Student: The target is a DUF5619 domain-containing protein from Deltaproteobacteria bacterium, possibly one domain of it: MKITVEVRIPDKDISFDEARALAESVASVYSDDPMLLAWYDRQNDRFFPQVTCCDCGDGRPTWEIYADSRGASVKVVDNDGDYVFLFI
The binder is a nanobody, a single antibody domain of 116 residues, and it starts as: QVQLVESGGGLVQPGGRLRLSCAASGFSFEFTNMQWYRQSPGTERELVAAIYTVFGLTDYGDSVKGRFTISRDNAKTTVYLEMNSLKPEDTATYYCSARLFGTKYWGRGTQVTVSS

Computed backbone of the complex, before any changes:
Amino acid sequence: MKITVEVRIPDKDISFDEARALAESVASVYSDDPMLLAWYDRQNDRFFPQVTCCDCGDGRPTWEIYADSRGASVKVVDNDGDYVFLFI
Amino acid sequence: QVQLVESGGGLVQPGGRLRLSCAASGFSFEFTNMQWYRQSPGTERELVAAIYTVFGLTDYGDSVKGRFTISRDNAKTTVYLEMNSLKPEDTATYYCSARLFGTKYWGRGTQVTVSS
């Protein structure tokens, strides 16, 4: 089962490291020892992990499919998708 | 570099009060959950209180509920532990901690001794 938490930080351009810190803090509410599995930084068009999927038929990004396959349980979405973090 | 520095410990009589402070630096304090732990000689560290950055959420160890209050001041990058109705069983070294990017950081601790 997955939990998706959407967070908005109005009136502030937050850095990747700030968004990651916040996401880990949010994930800690739902998981005792969250481990970051994947992330997406829309502002800089970067993501992790850099995996290739030759047959990704469900329309989701490769980094999200990867995290799901590894048992991700908490998804944190910052500022309407400016940053996305996936934790187990 | 992450730094956590506790202060405010001391010797106090049973029923007394103390306020601990933990000055934090080297990370995005306002986006980081903070905790207080304590440890007596020969025991493992135990959670005393936690304050989360979201939802106004706090959590307390069973033995301190109703007596201790955790709070934070983001402008001063400081977390506090207000300790009331102190008992000899509260005698311990108190540690401030934070988890950031998968690593748990600890201060050096401050001693609280509750004794006649």
Residues are numbered straight along each chain. Where do the two meet?

Tutor: Mostly on the target's helices, from Asp17 to Tyr30, with loop residues Ile9, Lys12, Ile14, Asp33 and Pro34 at the edges. Every pose and verdict here is a computed estimate of interface quality; no experiment stands behind any of them.

In the starting model, three binder loops share the work. In CDR1, Phe31 sits in a greasy patch around target Ile9, Ile14, Ala21 and Leu22, Glu30 forms a salt bridge with Lys12, and Asn33 hydrogen-bonds with Ser25. In CDR2, Tyr52, Phe55 and Leu57 lie against Val29, and Val54 against Val26. In CDR3, Arg99 pairs with Glu24 and Asp33, while Phe101 covers Asp17, Arg20 and Ala21.

Student: The first step is p.Asn33Tyr in CDR1. What does a large aromatic do there?

Tutor: It is predicted to bind far worse, so the starting design remains the incumbent. Asn33 holds Ser25 twice, through its backbone and through its side chain. With Tyr33 the model no longer settles on a reliable pose, so its new contacts are unknown. Tyrosine's bulk is a likely problem in a spot where a small polar side chain fits.

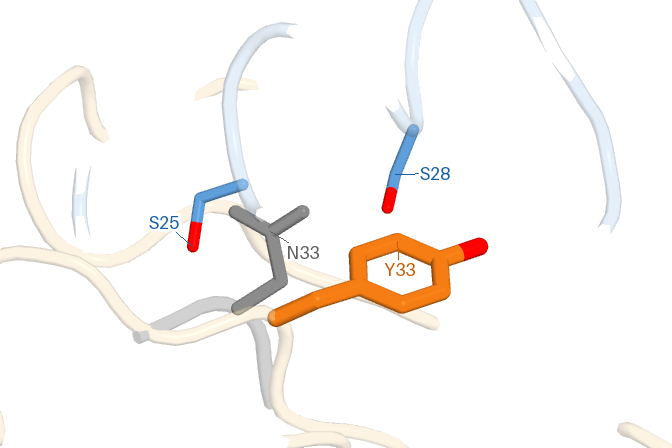
Close-up of p.Asn33Tyr near target Ser25 and Ser28, with the old side chain gray, the new one orange and the target's residues blue, the variant laid onto the earlier pose. Each close-up shows one of several predicted models, with close polar atoms joined by dashes; the text counts only contacts that most of the models share.

Student: Next come p.Phe31Tyr in CDR1, p.Tyr52Phe in CDR2 and p.Arg99Ala in CDR3, all together.

Tutor: Computed binding goes down sharply, and the incumbent stays. The pose is again unreliable. The clearest loss is charge: alanine cannot replace Arg99's salt bridges with Glu24 and Asp33. The other two mutations add a hydroxyl in Phe31's greasy patch and remove one beside Val29, but the step cannot divide the blame.

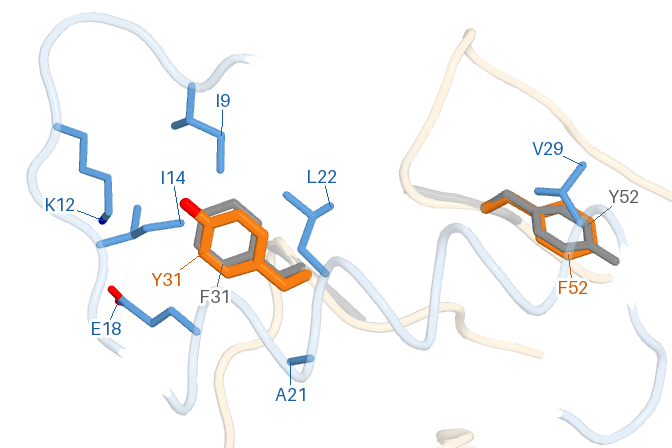
Close-up of p.Phe31Tyr and p.Tyr52Phe near target Ile9, Lys12, Ile14, Glu18, Ala21, Leu22 and Val29, the variant laid onto the earlier pose.

Student: What about p.Thr32Val, between two busy CDR1 residues?

Tutor: This one is predicted to bind better and becomes the new incumbent. Residue 32 only grazes target Ala21 and Ser25, both before and after. The visible change is nearby, where the binder's Ser28 now hydrogen-bonds with Glu18. Why a valine at 32 should bring that about, the contacts don't say.

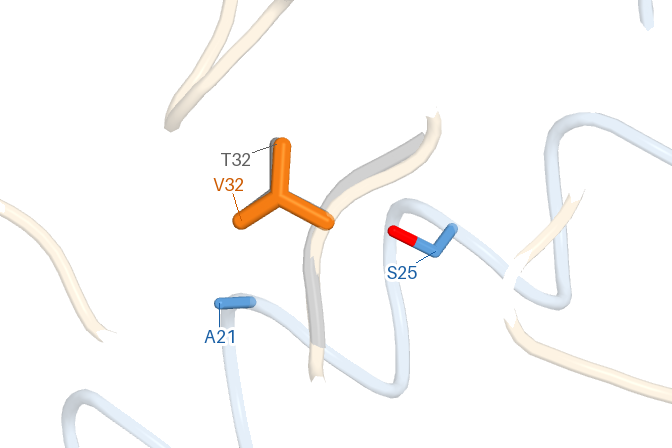
Close-up of p.Thr32Val near target Ala21 and Ser25.

Student: Now three in CDR2: p.Tyr52Phe, p.Thr53Tyr and p.Phe55Leu.

Tutor: The combination is predicted to bind much more weakly, so it is dropped. Tyr52 and Phe55 both rest on Val29, and Thr53 lies lightly by Leu22 and Ser25. No trustworthy pose shows what replaces those contacts. Leucine gives up Phe55's flat ring and tyrosine crowds position 53; either could hurt, and nothing here separates them.

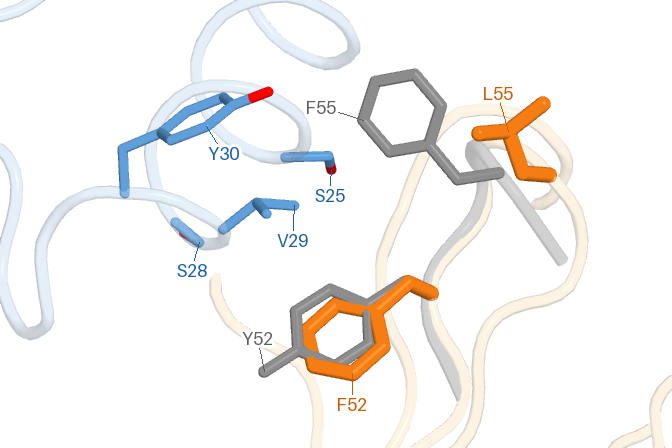
Close-up of p.Tyr52Phe and p.Phe55Leu near target Ser25, Ser28, Val29 and Tyr30, the variant laid onto the earlier pose.

Student: Suppose the side chains shrink instead: p.Thr53Ala and p.Phe55Ile in CDR2, with p.Leu100Val in CDR3.

Tutor: Computed binding drops by a wide margin, and the incumbent holds. Here the contacts can be read. Ile55 loses its steady hold on Val29, Val100 trades its packing on Ala21 for a faint touch on Glu24, and Ala53 keeps only a light brush with Ser25. Val54 also comes away from Val26, and Ser28 from Glu18. Smaller side chains probably leave the surface underfilled, though the three changes are not separated.

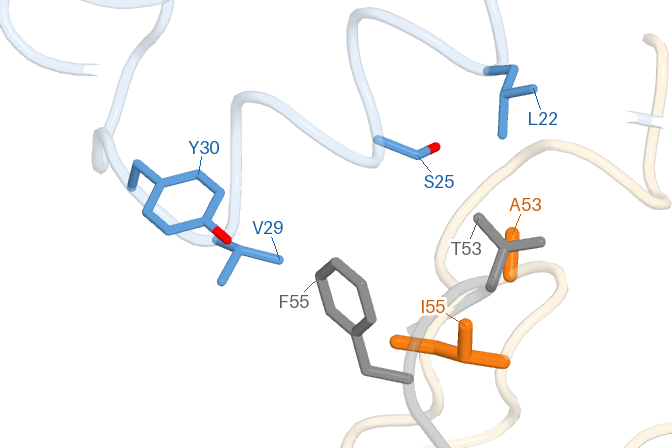
Close-up of p.Thr53Ala and p.Phe55Ile near target Leu22, Ser25, Val29 and Tyr30.

Student: Then p.Ser28Asn and p.Glu30Ser in CDR1, plus p.Phe55Trp in CDR2. Does a bigger ring suit Val29?

Tutor: The trio is predicted to bind far worse and is not kept, but that doesn't settle the question about the ring. Ser30 has no charge with which to hold Lys12, and that loss comes along with the tryptophan. Ser28's contact with Glu18 is disturbed too, and the modelled pose is too uncertain to read.

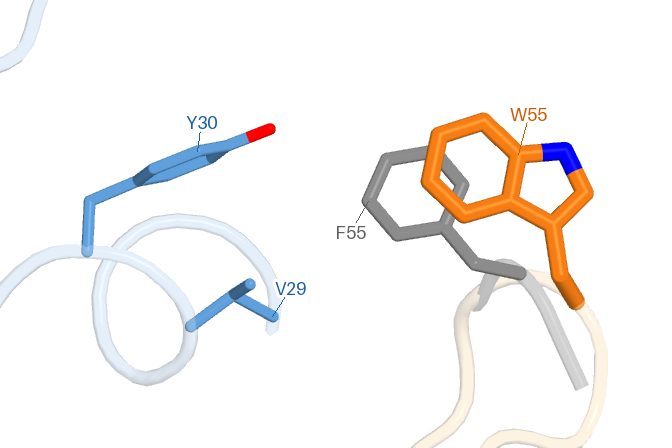
Close-up of p.Phe55Trp near target Val29 and Tyr30, the variant laid onto the earlier pose.

Student: p.Arg99Phe comes alone. Can an aromatic stand in for the arginine?

Tutor: Not in this background: it is predicted to bind much worse, and Arg99 stays. Phe99 does pack against Glu24, Asp33 and Pro34, so contact itself isn't missing. What goes is the salt bridge to both acids and the hydrogen bond to Pro34's backbone. Leaving those acids without a positive partner is a plausible cost.

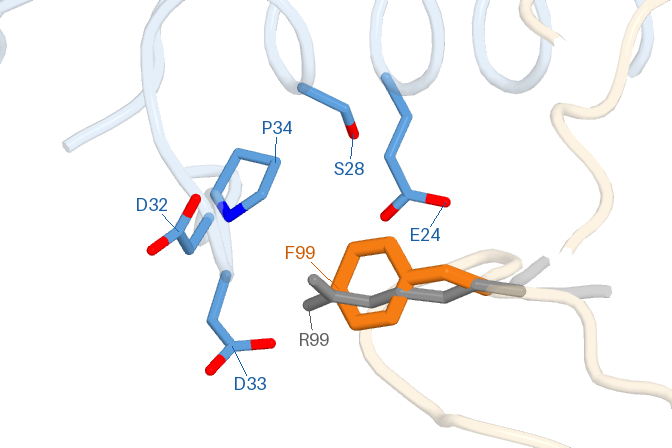
Close-up of p.Arg99Phe near target Glu24, Ser28, Asp32, Asp33 and Pro34.

Student: Next, p.Phe31Lys and p.Asn33Met in CDR1 with p.Val54Tyr in CDR2.

Tutor: Predicted binding falls steeply, and the incumbent is unchanged. Phe31 fills the patch of Ile9, Ile14 and Leu22, with Lys12 beside it. A lysine there would put a positive charge among greasy residues and near another positive one, which is probably unfavorable. Met33 also cannot reproduce asparagine's side-chain hydrogen bond to Ser25. The new pose is unclear, and the shares of blame stay unknown.

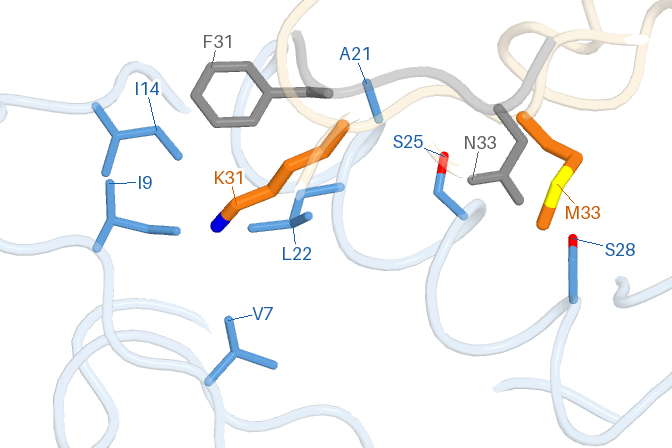
Close-up of p.Phe31Lys and p.Asn33Met near target Val7, Ile9, Ile14, Ala21, Leu22, Ser25 and Ser28, the variant laid onto the earlier pose.

Student: In CDR3, p.Leu100Arg and p.Phe101Leu together?

Tutor: They are predicted to bind far more weakly, so neither is carried forward. Leu100 packs on Ala21, and Phe101 spreads over Asp17, Arg20 and Ala21. The pair puts a charge where a greasy side chain sat and removes an aromatic ring; one or both may matter. The model offers no dependable view of the result.

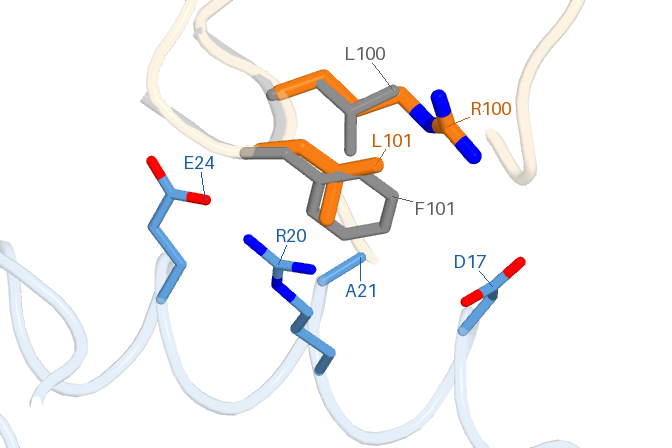
Close-up of p.Leu100Arg and p.Phe101Leu near target Asp17, Arg20, Ala21 and Glu24, the variant laid onto the earlier pose.

Student: p.Asn33Thr and p.Tyr52Asn are both small and polar. Could they keep Ser25 satisfied?

Tutor: Partly, yet the pair is predicted to bind much worse and is set aside. Thr33's side chain still hydrogen-bonds to Ser25's backbone, and Asn52 gains its own bond to Ser25. But residue 33's backbone bond is lost, Tyr52 no longer covers Val29, and the whole pose shifts. Glu30 lets go of Lys12, while Phe55 moves onto Val7. The new contacts apparently don't repay the old ones.

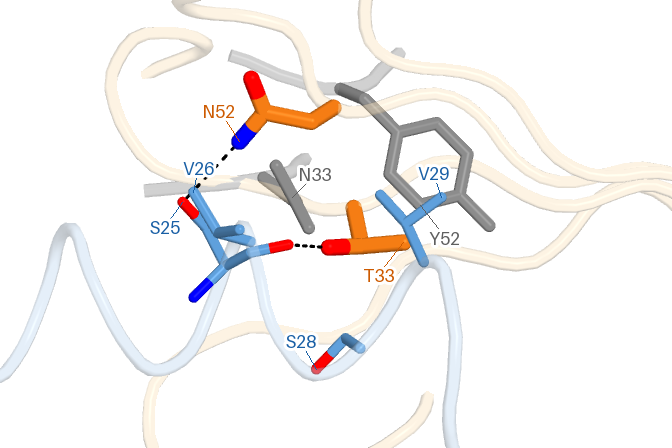
Close-up of p.Asn33Thr and p.Tyr52Asn near target Ser25, Val26, Ser28 and Val29.

Student: p.Arg99Phe returns, now with p.Gly56Asn in CDR2 and p.Lys104Arg in CDR3.

Tutor: This time computed binding goes up, and all three mutations enter the incumbent. Phe99 packs on Glu24, Asp33 and Pro34 as it did alone, but Arg104 now forms a salt bridge with Asp33, where Lys104 had no steady contact. A likely reading is that Arg104 restores some of the charge pairing lost with Arg99. Asn56 has no steady contact, and its part is untested.

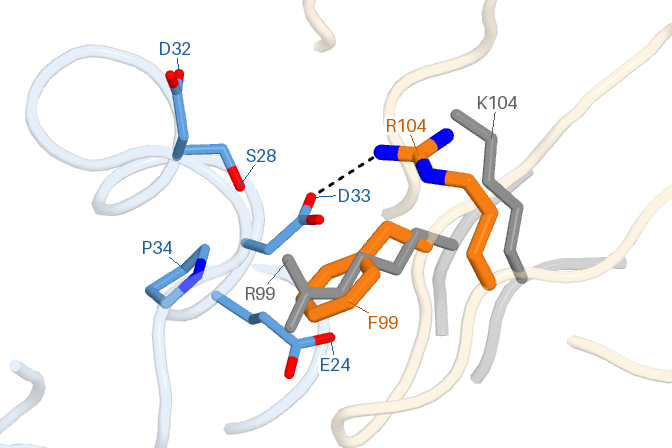
Close-up of p.Arg99Phe and p.Lys104Arg near target Glu24, Ser28, Asp32, Asp33 and Pro34.

Student: Now p.Phe31Met, p.Phe55Leu and p.Gly102Pro, one in each loop.

Tutor: The set is predicted to bind far worse, and the incumbent stays. Two aromatic rings disappear, from the patch around Ile14 and Leu22 and from Val29. Gly102's backbone hydrogen-bonds with Glu24, and stiff proline may disturb that. With no reliable pose, the damage can't be assigned.

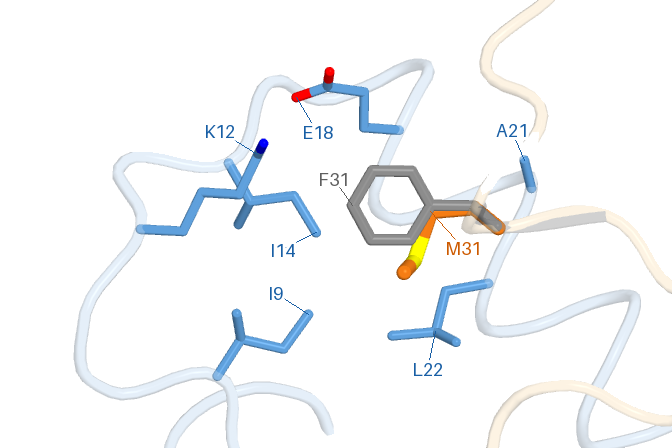
Close-up of p.Phe31Met near target Ile9, Lys12, Ile14, Glu18, Ala21 and Leu22, the variant laid onto the earlier pose.

Student: And p.Ser28His with p.Asn33Tyr in CDR1, plus p.Arg104Asn in CDR3?

Tutor: Predicted binding worsens greatly, so all three are discarded. Asn104 has no charge for a salt bridge with Asp33, and Tyr33 brings back the bulk that already fared badly alone. Ser28 only grazes Glu18 in this incumbent, so the role of His28 is harder to guess. The pose can't be trusted.

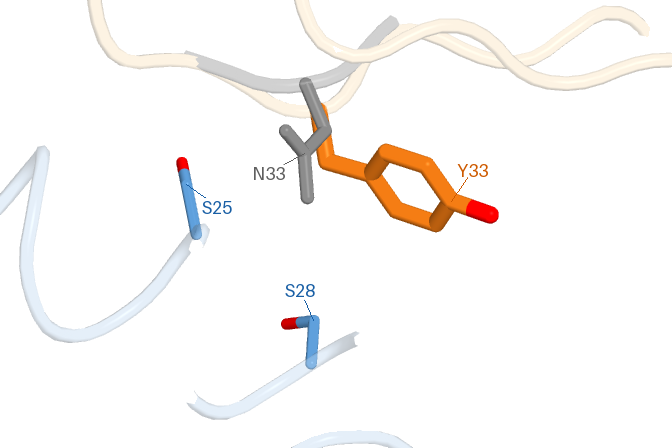
Close-up of p.Asn33Tyr near target Ser25 and Ser28, the variant laid onto the earlier pose.

Student: Next is p.Glu30Pro with p.Phe99Trp and p.Phe101Met.

Tutor: It is predicted to bind much more weakly, leaving the incumbent in place. Pro30 cannot make Glu30's salt bridge with Lys12, and Met101 lacks the ring that lies over Asp17, Arg20 and Ala21. Whether Trp99 is harmful by itself remains open, as the model finds no settled pose.

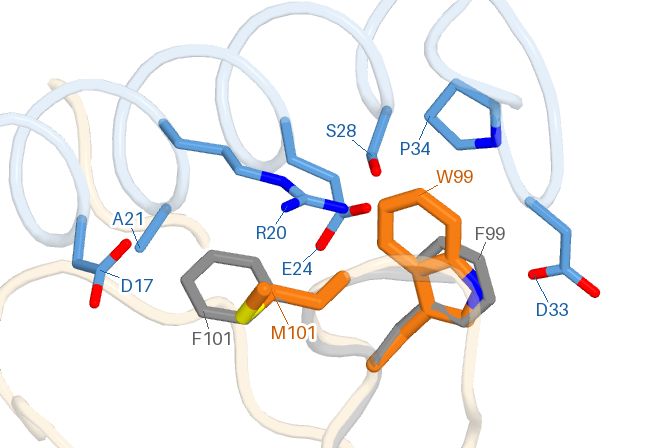
Close-up of p.Phe99Trp and p.Phe101Met near target Asp17, Arg20, Ala21, Glu24, Ser28, Asp33 and Pro34, the variant laid onto the earlier pose.

Student: p.Glu30Ser again, this time with p.Leu100Gly?

Tutor: Computed binding is far lower, and both mutations are rejected. Ser30 removes the charge facing Lys12, and Gly100 has no side chain to pack on Ala21. Either loss could weaken the interface, and the uncertain pose doesn't say which counts more.

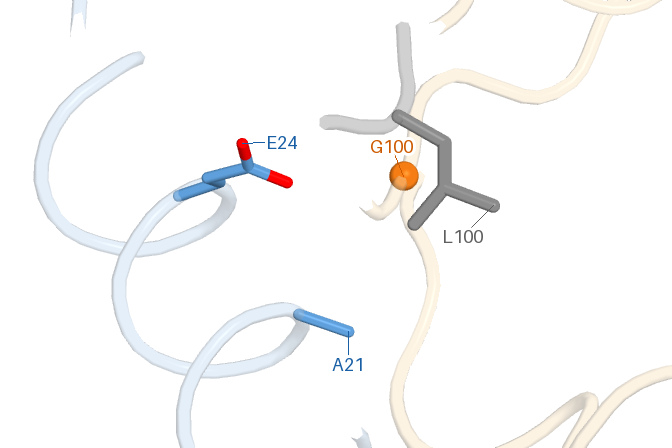
Close-up of p.Leu100Gly near target Ala21 and Glu24.

Student: p.Thr53Val in CDR2 and p.Phe101Trp in CDR3?

Tutor: The pair is predicted to bind more tightly and becomes the incumbent. Trp101 still packs on Asp17 and Arg20, keeps its backbone hydrogen bond to Glu24, and adds a side-chain hydrogen bond to Asp17's backbone. That extra bond may help. There is a price: residues 31, 100 and 101 all lose their packing on Ala21. Val53 grazes Leu22 and Ser25 just as Thr53 did, so its share is unclear.

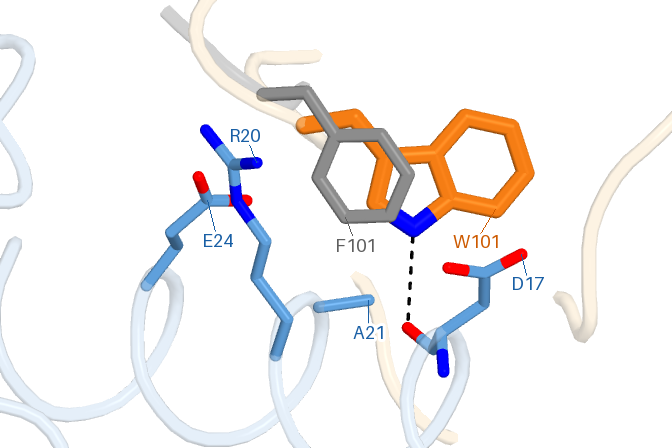
Close-up of p.Phe101Trp near target Asp17, Arg20, Ala21 and Glu24.

Student: Which design ends up best?

Tutor: That last one, predicted to bind far better than the start. It carries p.Thr32Val, p.Thr53Val, p.Gly56Asn, p.Arg99Phe, p.Phe101Trp and p.Lys104Arg: QVQLVESGGGLVQPGGRLRLSCAASGFSFEFVNMQWYRQSPGTERELVAAIYVVFNLTDYGDSVKGRFTISRDNAKTTVYLEMNSLKPEDTATYYCSAFLWGTRYWGRGTQVTVSS

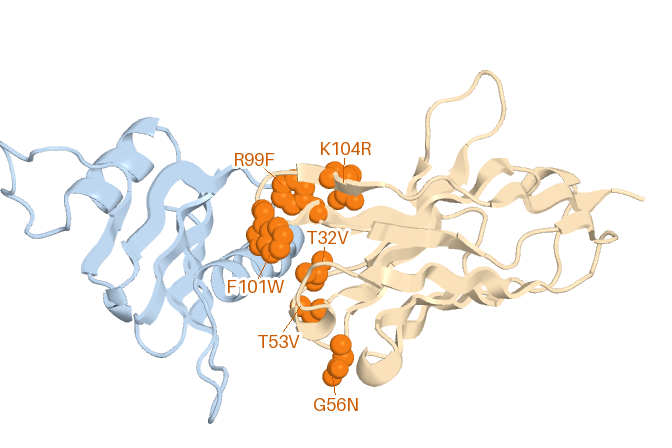
The whole final complex, with the target pale blue, the binder pale orange and the side chains that differ from the start shown as orange spheres.

Student: So what does this target want from a binder?

Tutor: The predictions favor an aromatic at binder position 31 for the greasy patch near Ile9, Ile14 and Leu22. Phenylalanine is the one to keep, since tyrosine, lysine and methionine all appear in failing sets. Position 33 favors asparagine for Ser25: tyrosine fails even alone, and methionine and threonine fail in company. Position 30 favors a negative charge facing Lys12, though serine and proline were never tried there alone.

Over Val29, the predictions favor keeping Tyr52 and Phe55. Every set that changes either one does worse, but none tests it singly.

In CDR3, a positive charge for Asp33 looks valuable. Phe99 does poorly alone but is accepted alongside Arg104, with Asn56 also present. Position 101 favors a broad aromatic, with tryptophan in the best design and leucine and methionine in failing sets. Leu100 is best left alone, though its contact with Ala21 is evidently not essential.

The things to avoid are bulk at 33, lost charges opposite Lys12 and Asp33, and shrinking several greasy contacts at once. Valine at 32 is the one gain seen in isolation, and its cause remains unexplained.